Nanobody substitutions against a bacterial response regulator

The site on this bacterial response regulator posed a mixed chemical problem. Charged side chains and a strand backbone, which need polar partners when buried, lay beside hydrophobic groups better served by nonpolar packing.

Target sequence: MHLTIEKENLVVKRGDEVINLTKREYELLLTLMENINVVLARDVLLNKVWGYESEVETNVVDVYIRYLRNKIDRPGEKSYIQTVRGTGYVIRS

Starting nanobody: QVQLVESVGGLVQPGDSLRLSCAASGPFSGNSYFAWFRQVPGKEREFVSHISSSGSPVYADSVEGRFTISRDSAKRTVYLQMNTLAPEDTAAYYCAASFLISIYIDRSSSYDSWGQGTLVTVSS

Computed backbone of the complex, before any changes:
């Protein structure tokens, strides 16, 4: 089963299963999927999803990545989202 | 619904460059994800390159460093700049599109709109 996003309707699916995400989770996943194979630094993700004027620390990105993984990943399989230690996150094709 | 029209290809010498364009029309073409595939007769279509709606490119290993995909949203056009062409690049080149995001960007089944193809021949 593969992960898809239909942007016009804000629908996230894994195969035929609709996955319900919060607004921040959706925006984070969309940002990663719009940049396949590009390692996005935590501060880049923070800026794109929470904005320049956010008072939130970069560790919020790590928390929301965990929330995403809990909702989209399949048990016993590698996560769709790779951690690049010390740098950030990537979705690879 | 998205209609795709590739530019005319050509016959070139090894080491030459060639730029292909793909004009997109129809609803949602500005939000589409685009790719280039190529096909040699008797073989499966081979992934060449992808560009997301935000302009982020991906390349097959065989073309990375030589080919560049780009898009001009105002003109609704996708380009493939092909540099340092070799006889192995001889193929029919196809523009493809989808408005669904999938992690399987290098699979032809991920795209629901296709151009008719344009022949690029690199003489040996």
């Amino acid at each position: 089963m593969h992960l898809t996003i239909e942007k016009e309707n804000l629908v996230v699916k894994r195969g035929d299963e609709v996955i319900n995400l919060t607004k921040r989770e959706y925006e984070l996943l969309l940002t990663l999927m719009e940049n396949i194979n590009v390692v996005l630094a935590r501060d880049v993700l923070l800026n794109k999803v929470w904005g320049y004027e956010s008072e939130v620390e970069t560790n919020v990105v790590d928390v929301y990545i965990r929330y995403l993984r809990n909702k989209i990943d399949r048990p016993g399989e590698k996560s769709y989202i790779q951690t690049v230690r010390g740098t950030g996150y990537v979705i690879r094709s | 619904q998205v209609q795709l029209v590739e530019s005319v290809g050509g016959l070139v010498q090894p080491g030459d460059s060639l730029r292909l364009s793909c004009a997109a029309s129809g609803p949602f073409s500005g939000n589409s994800y685009f790719a280039w595939f190529r096909q040699v007769p008797g073989k499966e279509r081979e992934f060449v390159s992808h560009i997301s709606s935000s302009g982020s490119p991906v390349y097959a290993d065989s073309v990375e460093g030589r080919f560049t995909i780009s898009r001009d949203s105002a003109k609704r056009t996708v380009y493939l700049q092909m540099n340092t062409l070799a006889p192995e690049d001889t193929a029919a080149y196809y523009c493809a599109a989808s408005f669904l995001i999938s992690i399987y960007i290098d699979r032809s089944s991920s795209y629901d709109s296709w151009g008719q193809g344009t022949l690029v021949t690199v003489s040996s």

All structures and changes in binding were predicted, and none was measured. Numbering runs sequentially along each chain, without an antibody scheme. Each step made substitutions in the parent, the best binder so far, and was compared with it.

Step 1. With Ser53His+Ser54Trp+Ser102Thr, the binder likely ranked far below the parent. In CDR2, Ser53 and Ser54 had hydrogen-bonded to target Glu34, and Ser53 also to Lys7. Ser102 in CDR3 had only grazed the target. The variant had no reliable pose, perhaps because rings crowded the space around Glu34.

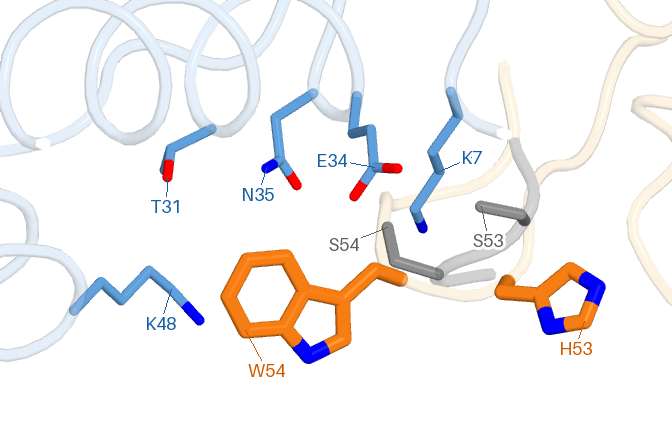
Ser54Trp and Ser53His near target Lys7, Glu34 and Asn35, with old side chains gray, new ones orange and target residues blue. These views use one predicted model apiece and draw its polar contacts as dashes; the text counts only contacts that most of the models share.

Step 2. Given Ile101Lys+Ser102Asn, the model expected greatly diminished binding. Ile101 in CDR3 had paired its backbone with target Ile5 and packed against Ile5 and Met33. The variant could not be placed confidently; a charge may have suited that nonpolar patch poorly.

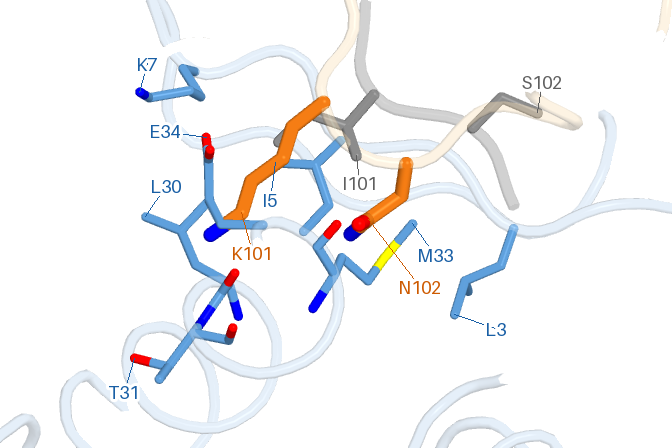
Ile101Lys and Ser102Asn, laid onto the parent's pose, near target Leu3, Ile5 and Met33.

Step 3. For Ser54Leu+Ser102Tyr, the predicted verdict was strongly unfavorable. No dependable pose emerged. Leucine removed the hydroxyl that had bonded to target Glu34, while tyrosine added bulk near target Leu3 and Thr4, and their effects could not be separated.

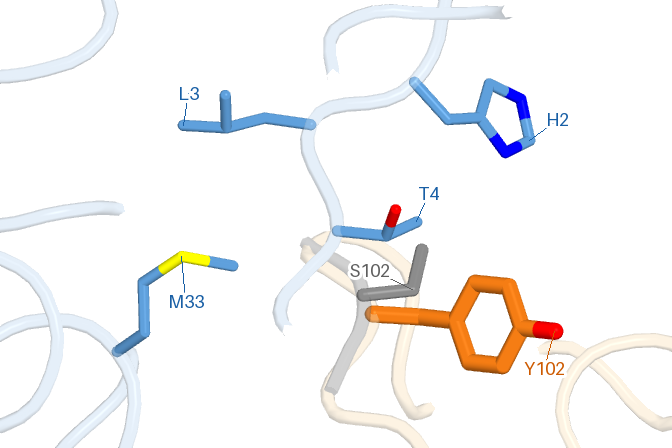
Ser102Tyr near target His2, Leu3, Thr4 and Met33.

Step 4. With Ser53Tyr+Ser56Lys+Phe99Met, predicted binding fell far below the parent's. Ser56 had rested against target Asn35, and Phe99 had brushed Ile5. The pose was again uncertain, possibly because tyrosine could not fit where Ser53 bridged target Lys7 and Glu34.

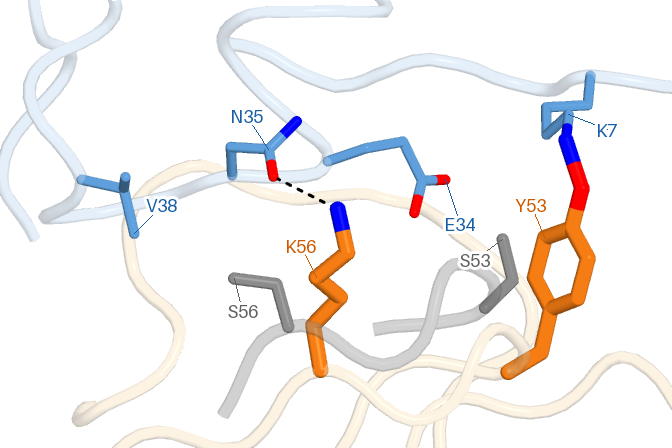
Ser53Tyr and Ser56Lys near target Lys7, Glu34, Asn35 and Val38.

Step 5. Given Ser56Tyr+Ser102Lys, the model expected diminished binding. Position 56 shifted from target Asn35 to Val38, and Lys102 packed against Thr4. Binder Ile103 gained packing, but Asn31 lost its hydrogen bond to target Glu8, and Ser52 and Ser53 loosened their hold on Glu34. The new packing apparently did not repay those losses.

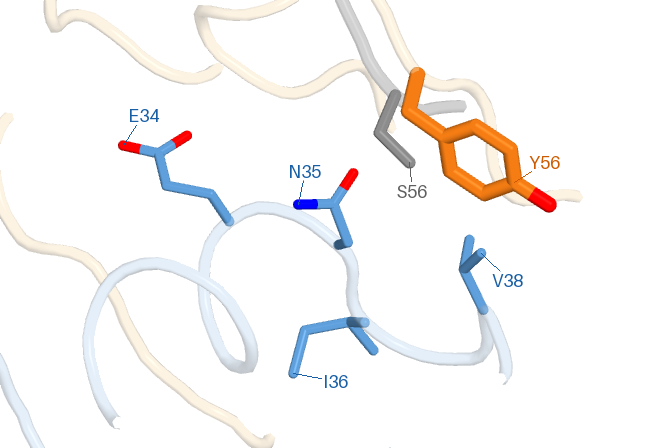
Ser56Tyr near target Glu34, Asn35, Ile36 and Val38.

Step 6. For Ser52His+Ser53Gly+Ile101Phe, the computed verdict was strongly unfavorable. No trustworthy pose was found. Both replaced serines had offered hydroxyls to target Glu34, and phenylalanine put a rigid ring where isoleucine had met Ile5 and Met33. Either change could have disrupted the fit.

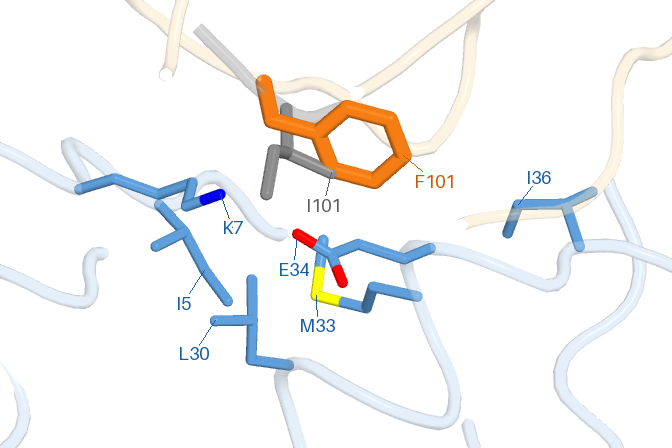
Ile101Phe near target Ile5, Leu30, Met33 and Glu34.

Step 7. With Ser54Val+Leu100Thr+Ile101Leu, the binder likely ranked far above the parent, and it became the new parent. Val54 packed against target Glu34 instead of hydrogen-bonding to it, and position 100 moved from Glu6 to Thr4. Leu101 kept the backbone pairing with Ile5 while packing against Met33 and Glu34. Binder Ile103 gained target Leu3 and Ile91, though Asn31 lost its bond to Glu8. Closer nonpolar packing plausibly outweighed the lost hydrogen bonds.

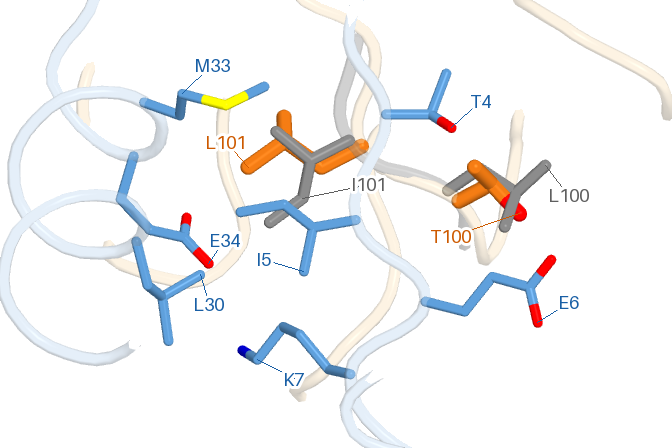
Ile101Leu and Leu100Thr near target Thr4, Ile5, Glu6, Met33 and Glu34.

Step 8. Given Tyr33Asn+Ser56Tyr, the model expected much weaker binding. Tyr33 in CDR1 had hydrogen-bonded to and packed against target Glu34, whereas the shorter asparagine made no lasting contact. Tyr56 again reached target Val38, and Ser52 and Ser53 each lost bonding to Glu34. Thinner support around that glutamate may explain the drop.

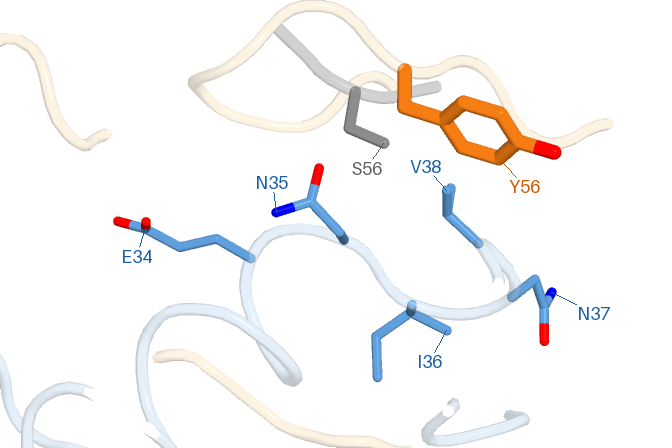
Ser56Tyr near target Glu34, Asn35, Asn37 and Val38.

Step 9. For Phe99Tyr+Leu101Arg, the predicted verdict was strongly unfavorable. Tyr99 made no stable contact. Arg101 kept the pairing with target Ile5, bonded to the Met33 backbone and packed against Met33 and Ile36. However, binder Val58 lost Ile36, and Ile103 lost Leu3 and Ile91, suggesting that the long, charged side chain disturbed nearby packing.

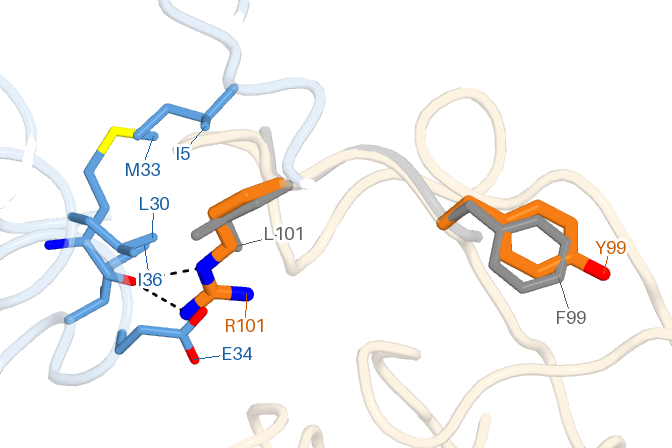
Leu101Arg and Phe99Tyr near target Ile5, Met33, Glu34 and Ile36.

Step 10. With Tyr33Ser+Ser53His+Ile105His, the binder likely ranked far below the parent. Its pose was unresolved. The substitutions removed side chains that had bonded to target Glu34 and Lys7, plus the isoleucine that had packed against Ser93. Crowding at position 53 was again a possible cause.

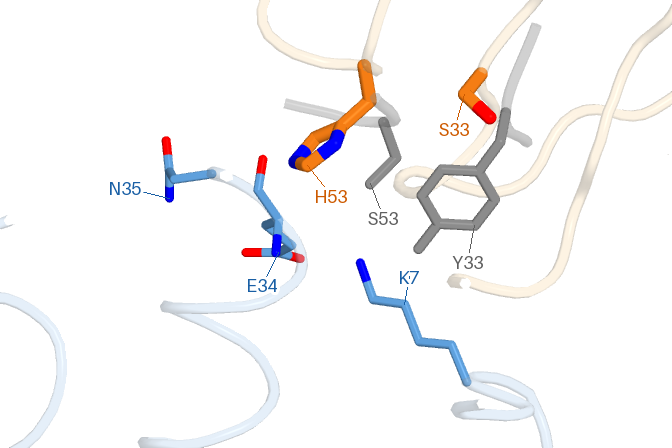
Ser53His and Tyr33Ser near target Lys7, Glu34 and Asn35.

Step 11. Given Tyr33His+Ile103Val+Tyr104Ser, the model expected essentially unaltered binding, so the parent stayed. His33 lost contact with target Glu34, and Ser52 and Ser53 lost bonds to it. Val103 kept its backbone pairing with target Leu3, trading His2 and Ile91 for Met33, while Ser104 hydrogen-bonded to His2. The CDR3 changes may have compensated, or those Glu34 bonds mattered less than step 8 suggested.

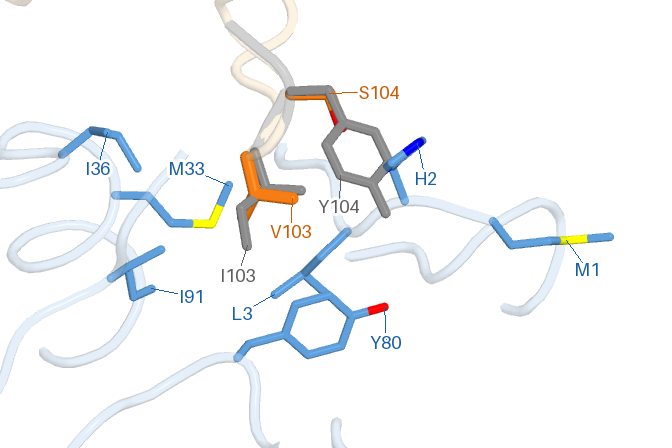
Ile103Val and Tyr104Ser near target His2, Leu3, Met33, Tyr80 and Ile91.

Step 12. For Val54Ser+Leu101Ile, the computed verdict was unfavorable. These reversions restored the hydrogen bonds from position 54 to target Glu34 and the packing of position 101 against Ile5, but neither position packed against Glu34 any longer. Binder Ser29 also gained a bond to target Glu8. Val54 and Leu101 as a pair therefore seemed to account for some of the gain in step 7, despite offering fewer hydrogen bonds.

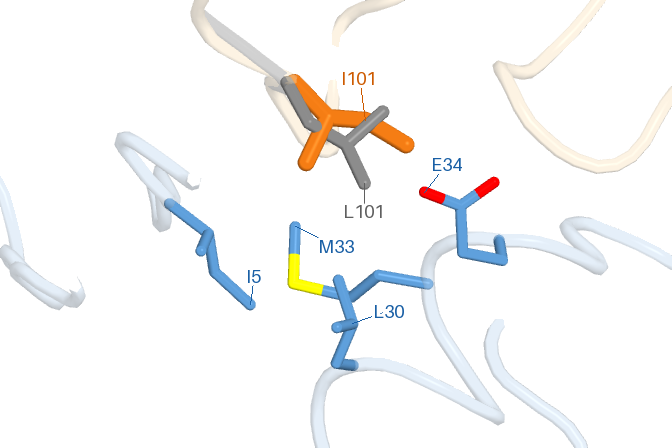
Leu101Ile near target Ile5, Leu30, Met33 and Glu34.

Step 13. With Ser52Thr+Val58Asn, the binder likely ranked above the parent, and both substitutions were carried forward. Thr52 preserved the serine's contacts with target Glu34. Val58 had only packed against target Ile36, whereas Asn58 hydrogen-bonded to the Ile36 backbone and to Asn37. Matching an amide to this loop's polar groups was the likelier source of the gain, although binder Ser56 lost its packing against Asn35.

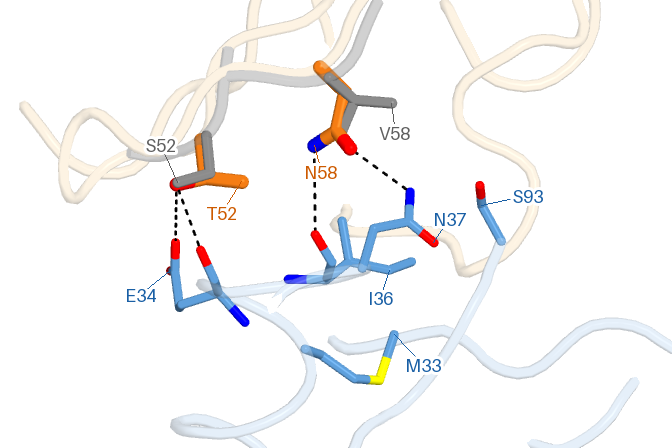
Ser52Thr and Val58Asn near target Glu34, Ile36 and Asn37.

Step 14. Given Asn31Tyr+Asn58Val, the model expected sharply diminished binding. Tyr31 packed against target Lys7 and Glu8 but lacked the asparagine's hydrogen bond to Lys7. Val58 only skimmed Ile36 and Asn37, and binder Thr52 and Ser53 lost some bonding to Glu34. Removing polar anchors from both CDR1 and CDR2 probably loosened the interface.

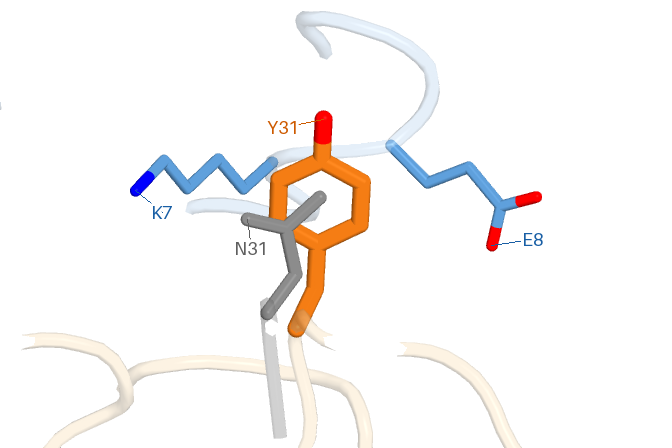
Asn31Tyr near target Lys7 and Glu8.

Step 15. For Ser56Trp+Phe99Lys+Thr100Ile, the predicted verdict was unfavorable. Trp56 packed against target Asn35 and Val38, Lys99 stayed marginal, and Ile100 added Glu6 to its Thr4 contact. Binder Ile103 exchanged target Ile91 for Met33 and Ile36, and Asn58 lost its bond to the Ile36 backbone. Bulk at position 56 may have nudged CDR2 out of place.

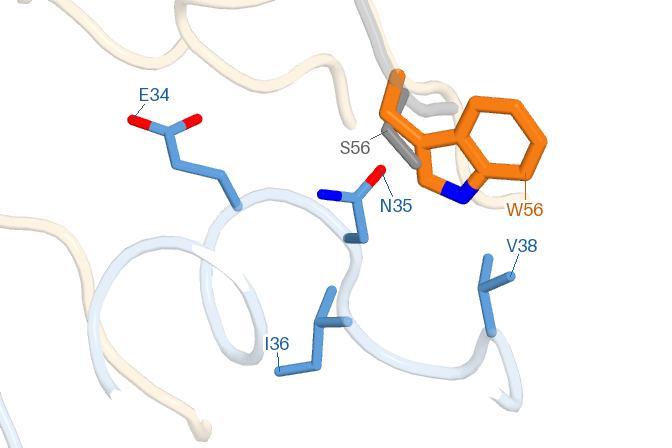
Ser56Trp near target Glu34, Asn35, Ile36 and Val38.

Step 16. With Thr100Ile+Tyr104Gly, the binder likely ranked above the parent and replaced it. Ile100 again spanned target Thr4 and Glu6. Gly104 gave up the tyrosine's hydrogen bond to the Met1 backbone and nearly all its packing, while binder Ile103 gained target Ile36. Better coverage of the strand or a freer CDR3 could have helped, but neither substitution was tested alone.

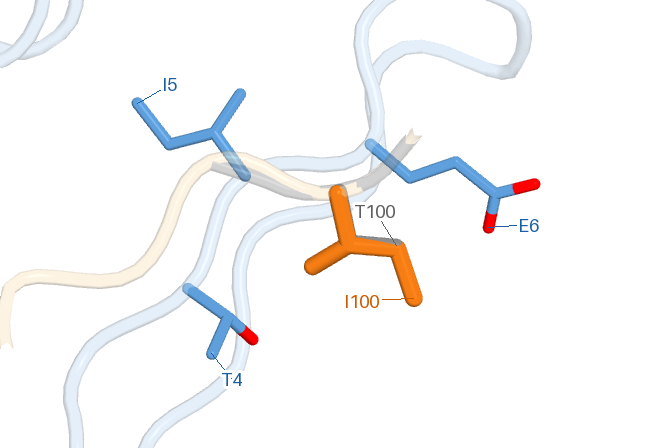
Thr100Ile near target Thr4, Ile5 and Glu6.

Step 17. Given Ser53Thr+Asp106Ser+Ser108Pro, the model expected about the same binding, and the parent was kept. Thr53 reproduced the serine's hydrogen bonds to target Lys7 and Glu34, consistent with a preference for a small hydroxyl side chain. Positions 106 and 108 had no persistent target contact before or after.

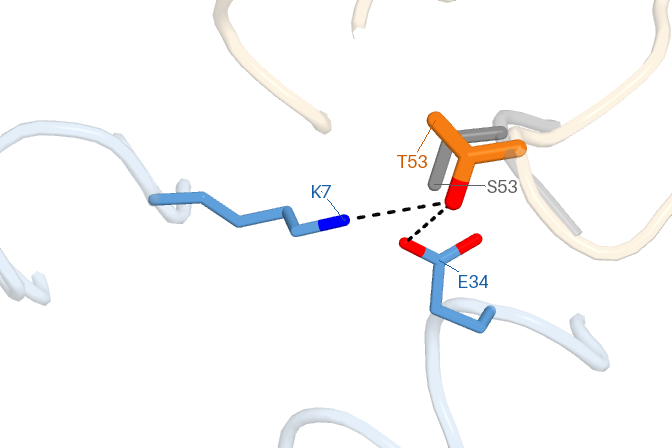
Ser53Thr near target Lys7 and Glu34.

The best design came from step 16 and was predicted to bind far better than the starting nanobody, with a confidently modelled interface. It carried Ser52Thr+Ser54Val+Val58Asn+Leu100Ile+Ile101Leu+Tyr104Gly.

Final sequence: QVQLVESVGGLVQPGDSLRLSCAASGPFSGNSYFAWFRQVPGKEREFVSHITSVGSPNYADSVEGRFTISRDSAKRTVYLQMNTLAPEDTAAYYCAASFILSIGIDRSSSYDSWGQGTLVTVSS

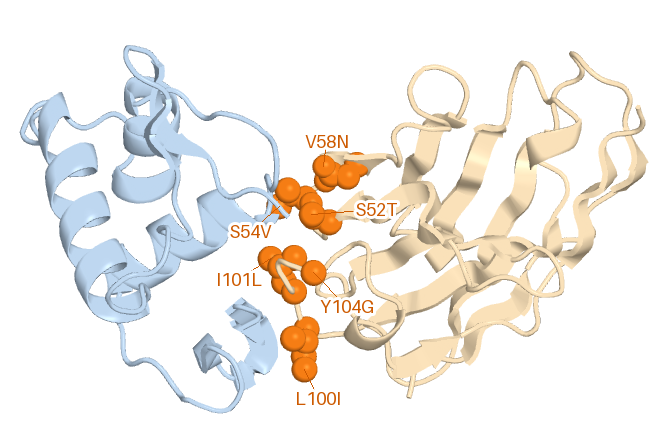
The final complex, with the target pale blue, the binder pale orange and side chains that differ from the start as orange spheres.

Overall, the predictions favored small hydroxyl side chains at binder positions 52 and 53, bonding to target Glu34 and, from 53, to Lys7. Val54 and Leu101 packed around that glutamate. Asparagine suited position 31, facing target Lys7, and position 58, facing the Ile36 backbone and Asn37. Binder Tyr33 also held Glu34, although a variant with histidine there was tolerated.

Along the target's strand, the predictions favored aliphatic CDR3 residues, with the backbones of binder positions 101 and 103 paired to target Ile5 and Leu3. Ile100 covered target Thr4 and Glu6, Leu101 met Met33, Ile103 lay among Leu3, Ile36, Tyr80 and Ile91, and Ile105 reached Ile36 and Ser93. Position 104 did not need a ring.

The predictions argued against rings at positions 52 and 53, bulk at 56, a positive charge or ring at 101, and replacing Ser102. These warnings remained tentative, since each such substitution came with others.